Biochemist: Which surface of the target does this minibinder cover?

Structural biologist: Two helices and their adjoining loops on a bacterial NAD(P)H-dependent oxidoreductase. All structures and binding effects here are computed predictions, not experimental findings.

Biochemist: The target sequence is: MKTTVVAGNPKPGSRTLDAATLLATELTGSAPDHVVDVITLGPGLLGWGDDAVKAAVDTVAASDLVVFASPTFKATYTGILKLFLDQFATGDGLRDVTAVPLMLGAGPAHAMAPDLLLKPVLVELGATTPAPGLYLLDSTYTTDTRIADYAERWAPVLRSTLRTETR

The starting binder is: SPERDRELLDQLGEFKDRLRANAGDPDKIKAILRELFEWFQANAGDMSSIAKVVVYQTFLKRARKSGLLDDPDVKEWLKRVLETANQ

Predicted structure:
Amino acid sequence: MKTTVVAGNPKPGSRTLDAATLLATELTGSAPDHVVDVITLGPGLLGWGDDAVKAAVDTVAASDLVVFASPTFKATYTGILKLFLDQFATGDGLRDVTAVPLMLGAGPAHAMAPDLLLKPVLVELGATTPAPGLYLLDSTYTTDTRIADYAERWAPVLRSTLRTETR
Amino acid sequence: SPERDRELLDQLGEFKDRLRANAGDPDKIKAILRELFEWFQANAGDMSSIAKVVVYQTFLKRARKSGLLDDPDVKEWLKRVLETANQ
Repeated sequence: MKTTVVAGNPKPGSRTLDAATLLATELTGSAPDHVVDVITLGPGLLGWGDDAVKAAVDTVAASDLVVFASPTFKATYTGILKLFLDQFATGDGLRDVTAVPLMLGAGPAHAMAPDLLLKPVLVELGATTPAPGLYLLDSTYTTDTRIADYAERWAPVLRSTLRTETR
Repeated sequence: SPERDRELLDQLGEFKDRLRANAGDPDKIKAILRELFEWFQANAGDMSSIAKVVVYQTFLKRARKSGLLDDPDVKEWLKRVLETANQ
């Protein structure tokens, strides 16, 4: 099983990346196999055909489980995450990926954004999203039990989906 | 090392299974939490930062679900687990 985390924060090595890595570890019992910290791909995200962007897209598309993570900027996920998602083919880009939408915010006002705003994009690209999106507070995600509770509830569902996928 | 982290996360999984199997017995949960605390203190130096946070969240969740957050020993263990995880 290949697990990848994708973090769409404009700051490299962000709390977004940290939370995505923690969630992936709690869901699978192991550190993720790959990390795509989208900001580090640089200006190749603008336009098409950049080799580093293509390699990152191929890594994500070849994964079994992917956590897609963003801070909540202006009610939704970041523009840089969308630039990366725009590199995937409609319908087929994520066709073999089980995806978990994750967002972090300063307060509770955007708690539905992972499900209402991020998840539909992942589904448009062909991903399976068997669990609800997760919304975390950026100030408390390491010291509360939200990730652990989510993993206890949804890891069995996600594992069930992964066991039935054959390529 | 990634290999050492995987070994330690597998051992944590064994603690999680024991905690789940005994969820209705606070005395047994407390005994398992003491073992988990001692194991963590002995092995934390070999863990990644992420693995240490996973141990802390496991500890907190099980203490809360078993009504042990006010137990003096469990409170002290939880405080020390958190301090170690922040290092």

Call the best design so far the parent. Where does the mutant R64N stand against it?

Structural biologist: R64 is on binder helix 3, with unknown contacts because the start has no reliable docked position. The mutant is predicted to fall behind. It cannot be placed either, so the loss is unexplained.

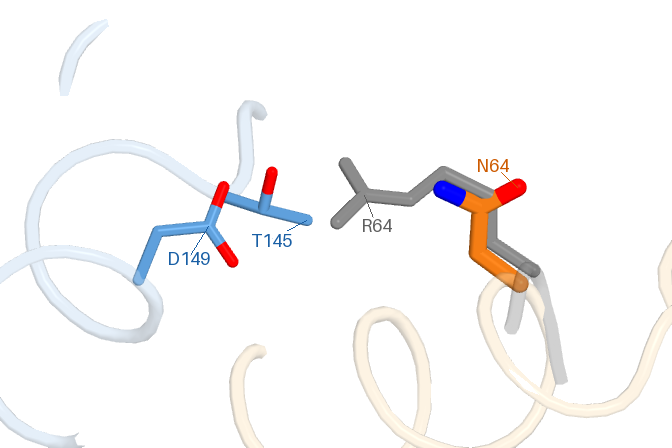
R64N near target T145 and D149, with the old side chain gray, the new one orange and target residues blue. Here and below, any dashes link polar atoms that lie close in one sampled model; only those that persist from model to model count as bonds in the text.

Biochemist: Is R6L/R20H beneficial, detrimental or neutral?

Structural biologist: Both arginines are on binder helix 1, their partners unknown. The prediction is detrimental. Docking stays uncertain, and neither replacement can be blamed alone.

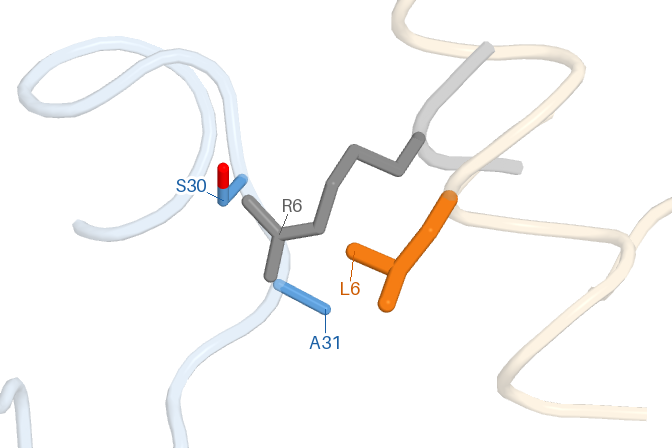
R6L near target S30 and A31.

Biochemist: I need a binder at least as good as the parent. Does R6Q clear that bar?

Structural biologist: R6 still has no assignable contacts. The mutant is predicted to surpass the parent by far, and takes its place. The binder now docks, with Q6 hydrogen-bonding to the target's G29 backbone and to S30, against which it rests. A neutral amide, able to donate and accept hydrogen bonds, probably suits this loop.

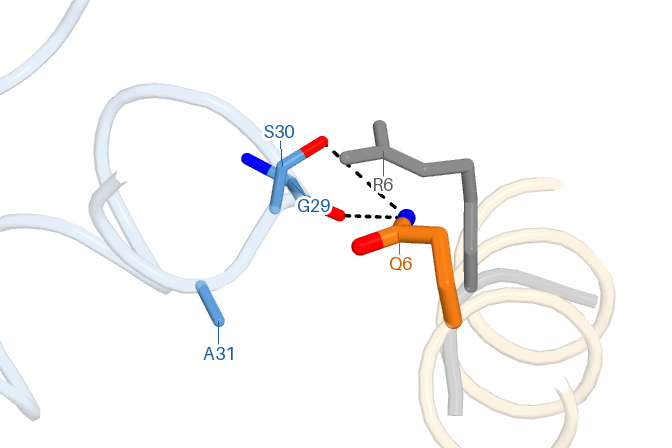
R6Q beside target G29, S30 and A31.

Biochemist: How would V54L change the interaction?

Structural biologist: V54, on helix 3, leans on target E26. Leucine is expected to strengthen binding greatly, and is kept. It reaches target L22 and T25 as well, so its extra length probably fills space along that helix. Binder K16 also gains a salt bridge to E26 and Q57 settles against target T142, while R64 loses target T145 and D149.

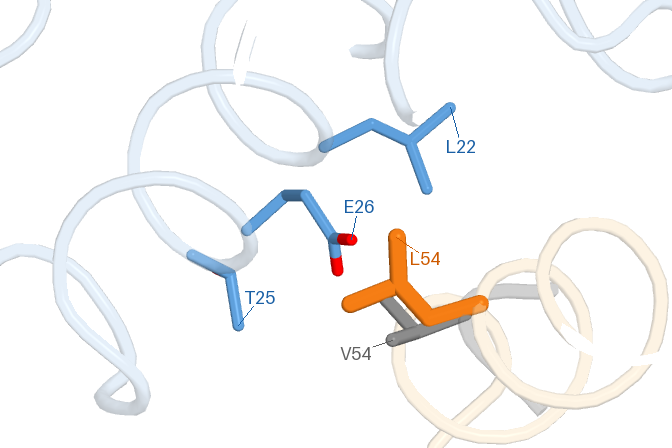
V54L beside target L22, T25 and E26.

Biochemist: Is the effect of I50F/Q57I on affinity positive, negative or null?

Structural biologist: On helix 3, I50 nestles against target T21, L22 and T25, while Q57 hydrogen-bonds to the backbone of target Y141 and T142. The predicted effect is strongly negative. No dependable complex remains. Phenylalanine may be too bulky, and isoleucine's side chain cannot form those hydrogen bonds, so either could be responsible.

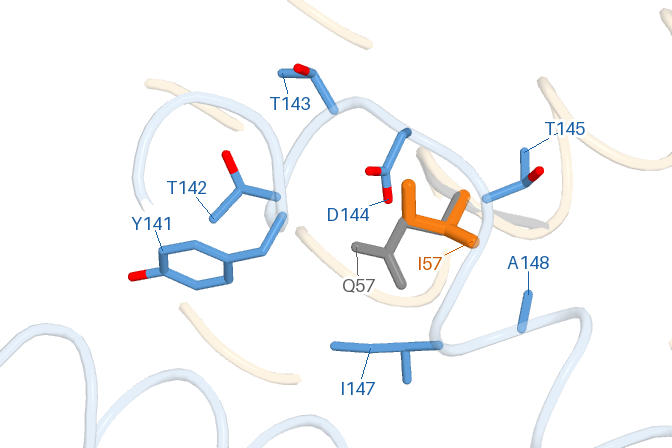
Q57I, laid onto the earlier design's pose, near target Y141, T142 and their neighbours.

Biochemist: Where does I50L alone stand?

Structural biologist: It replaces that same isoleucine against target T21, L22 and T25, and is predicted to land far behind the parent. Leucine touches the same residues, and binder R64 even regains target T145 and D149, so the contacts don't explain it. Perhaps isoleucine's branching fits this spot more closely.

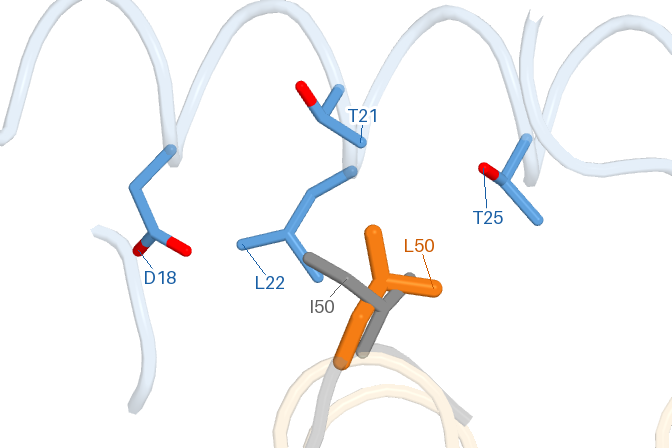
I50L beside target D18, T21, L22 and T25.

Biochemist: Which label fits Y56S?

Structural biologist: Y56, on helix 3, lies against target T143. The prediction is detrimental. Serine only grazes target T142, and packing is lost between binder Q57 and T142 and between binder L60 and target D144. The ring likely helps seat this stretch against the loop.

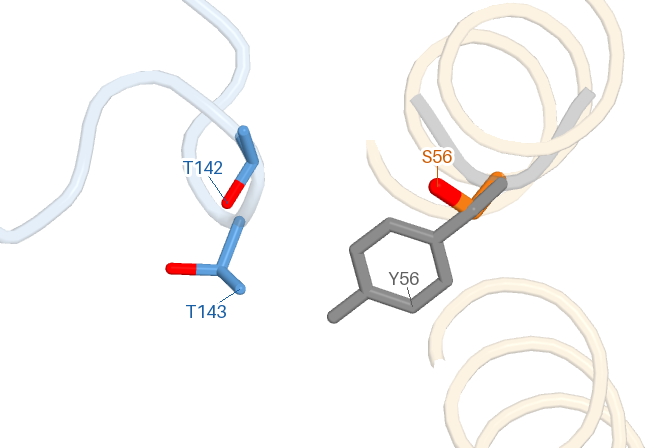
Y56S near target T142 and T143.

Biochemist: Does K16N/K61S at least match the parent?

Structural biologist: K16, on helix 1, pairs with target E26. K61, on helix 3, forms salt bridges with target D149 and E152, touches T145 and A148, and hydrogen-bonds to the A148 backbone. The mutant is predicted to fall far short. N16 has no lasting contact, while S61 keeps T145 and hydrogen-bonds to D149. Binder Q57 and L60 also lose packing. Removing positive charges from an acidic surface is the likely cost, though each lysine's share is unknown.

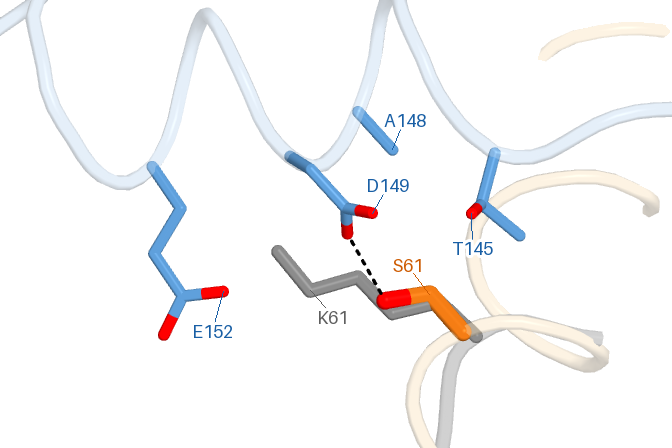
K61S beside target T145, A148, D149 and E152.

Biochemist: What would I50V/Q57A do to the interaction?

Structural biologist: I50 sits on the target helix around L22, and Q57 holds the target backbone at Y141 and T142. Modelled binding weakens sharply. The binder can no longer be placed reliably. Both side chains shrink, plausibly sacrificing packing and hydrogen bonds together.

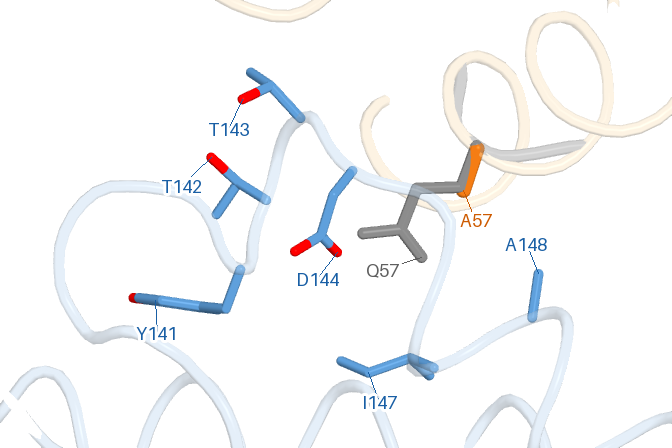
Q57A, laid onto the earlier design's pose, near target Y141, T142 and their neighbours.

Biochemist: Is Q6K/Q41E positive, negative or null?

Structural biologist: Q6 bonds to target G29 and S30, while Q41, on helix 2, has no regular target partner. The computed effect is negative. K6 keeps the same contacts and E41 adds none, leaving no clear cause. Given the earlier arginine, this loop may prefer a neutral partner, but Q41E could also matter.

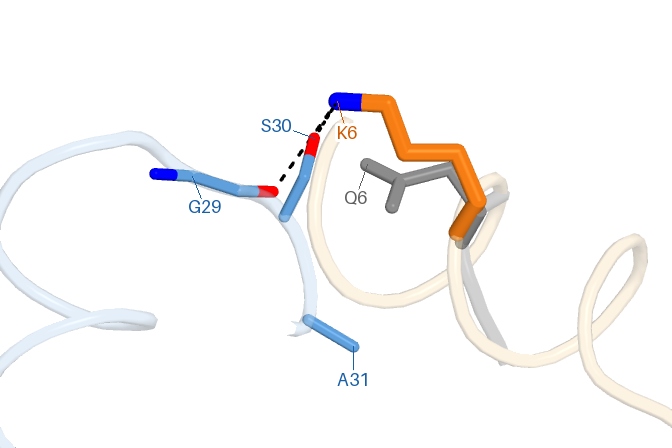
Q6K beside target G29, S30 and A31.

Biochemist: How does V53T/R62W compare with the parent?

Structural biologist: On helix 3, V53 touches target L22 and T142, and R62 pairs with target E152. The mutant is predicted to come out ahead, and becomes the parent. T53 keeps valine's contacts, while W62 makes no persistent ones. Binder R20 now forms a salt bridge with E152, and K61 loses its own to that residue. This rearrangement may help, but neither replacement can take sole credit.

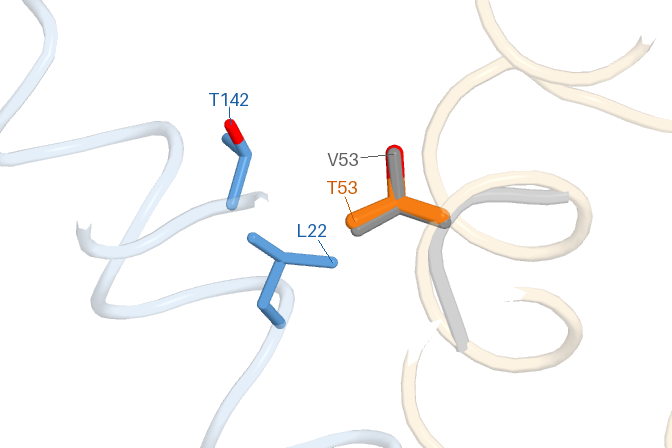
V53T beside target L22 and T142.

Biochemist: How would you label L12K/L36M?

Structural biologist: Neither L12, on helix 1, nor L36, on helix 2, consistently meets the target. The prediction is beneficial, and both replacements carry forward. K12 joins K16 in pairing with target E26, while M36 stays out of contact. The added salt bridge is a plausible reason, although no mutant isolates it.

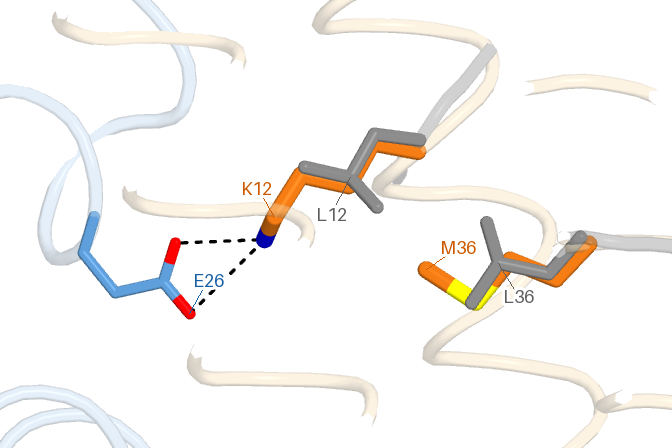
L12K/L36M, shown with target E26.

Biochemist: Is I29V/K61L at least as good as this parent?

Structural biologist: Binder I29, on helix 2, is off the interface. K61 rests on target T145, A148 and E152 and pairs with D149. Predicted binding roughly matches, so the parent stays. V29 makes no contact, and L61 lies against T145, A148 and D149. Binder R64 takes over the D149 salt bridge, R20 presses against E152, and T58 hydrogen-bonds to target E26, which may offset the lost charge.

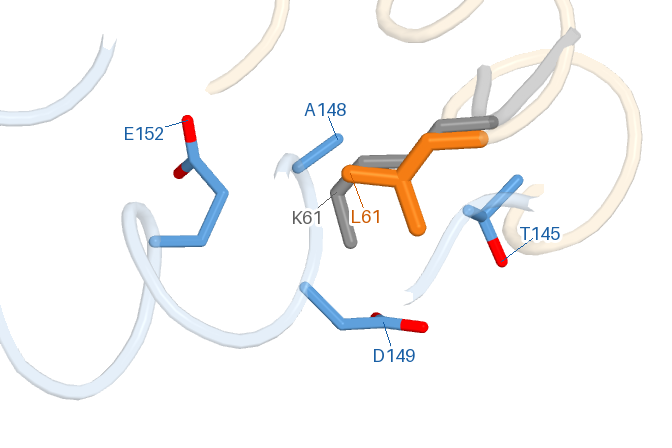
K61L beside target T145, A148, D149 and E152.

Biochemist: How would L82F affect binding?

Structural biologist: L82, on helix 4, only brushes target T143. Little change is expected, and the parent is retained. Phenylalanine makes the same glancing contact, probably too peripheral for size to matter.

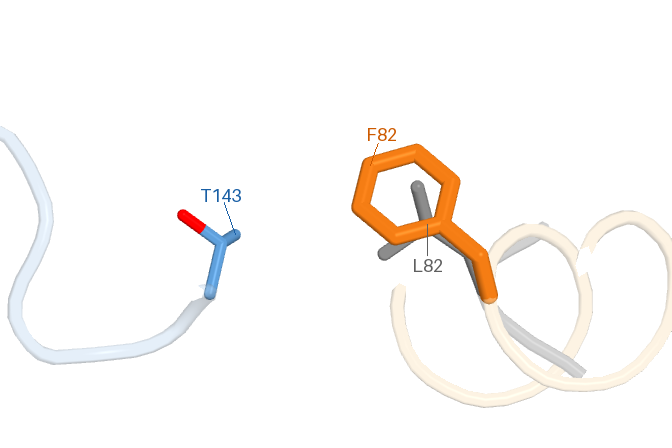
L82F near target T143.

Biochemist: What is the effect of L60M on affinity?

Structural biologist: L60, on helix 3, rests against target T145. The predicted effect is about null, so leucine stays. Methionine seems to supply equivalent packing on T145. Binder R64 gains a salt bridge to target D149 without evident benefit.

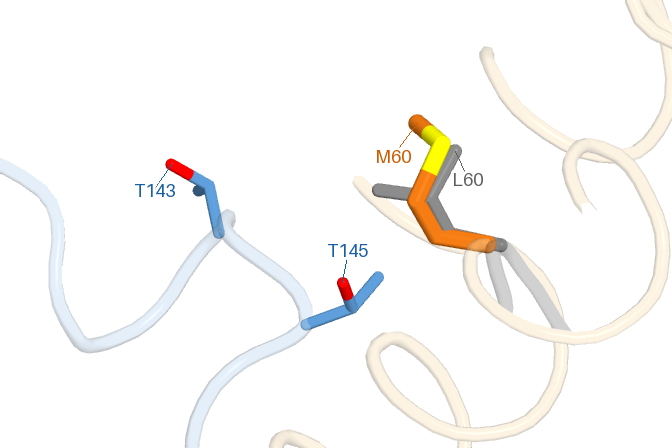
L60M near target T143 and T145.

Biochemist: Where does T53V/R80K stand?

Structural biologist: T53 touches target L22 and T142, while R80, on helix 4, has no stable target contact. The mutant is predicted to be about level with the parent, which stays. V53 keeps those contacts and K80 gains none, suggesting that a small branched shape matters more at 53 than the hydroxyl.

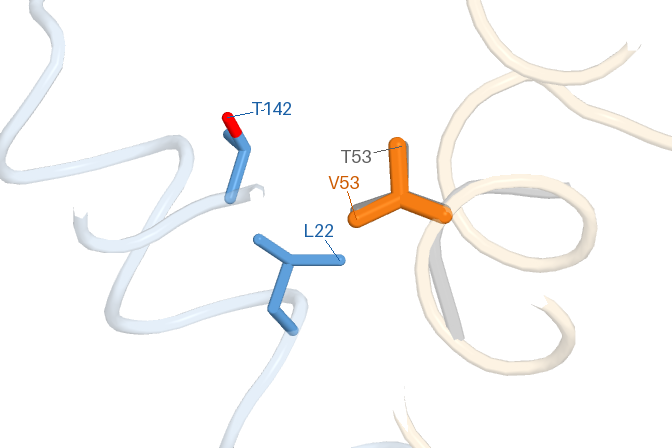
T53V beside target L22 and T142.

Biochemist: Which design is best overall?

Structural biologist: The one carrying R6Q/L12K/L36M/V53T/V54L/R62W. It is predicted to bind far better than the start, with a confidently modelled interface.

Its sequence is: SPERDQELLDQKGEFKDRLRANAGDPDKIKAILREMFEWFQANAGDMSSIAKTLVYQTFLKWARKSGLLDDPDVKEWLKRVLETANQ

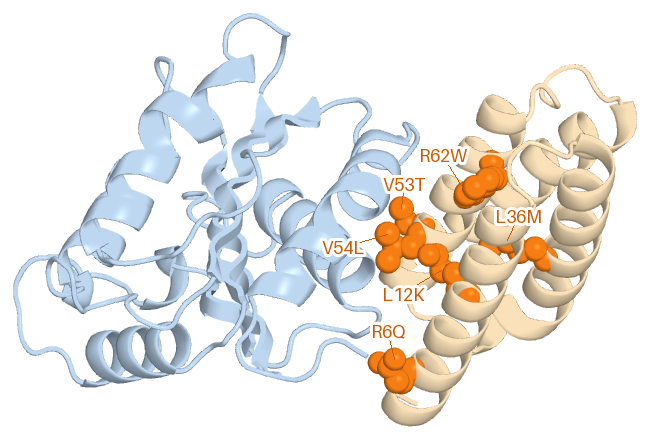
The final complex, with the target pale blue, the binder pale orange and side chains that differ from the start as orange spheres.

Biochemist: So what does this target want from a binder?

Structural biologist: The predictions favor an interface carried by binder helices 1 and 3. Against the target helix around L22 and T25, they favor isoleucine at 50, leucine at 54 and threonine or valine at 53, with binder L9 alongside. For the target loops, they favor glutamines at 6 and 57 to bond with the backbone, and tyrosine at 56 against T143.

They also favor positive charges facing the target's acids: K12 and K16 at E26, R20 at E152 and K61 at D149, although leucine appears tolerable at 61. Position 60 accepts leucine or methionine against target T145, to which binder R64 hydrogen-bonds.

They argue against arginine at 6, valine at 54, serine at 56, asparagine at 64 and even the conservative leucine at 50. Replacing Q57, or removing the lysines at 16 and 61, also looks risky, though that evidence comes from paired replacements.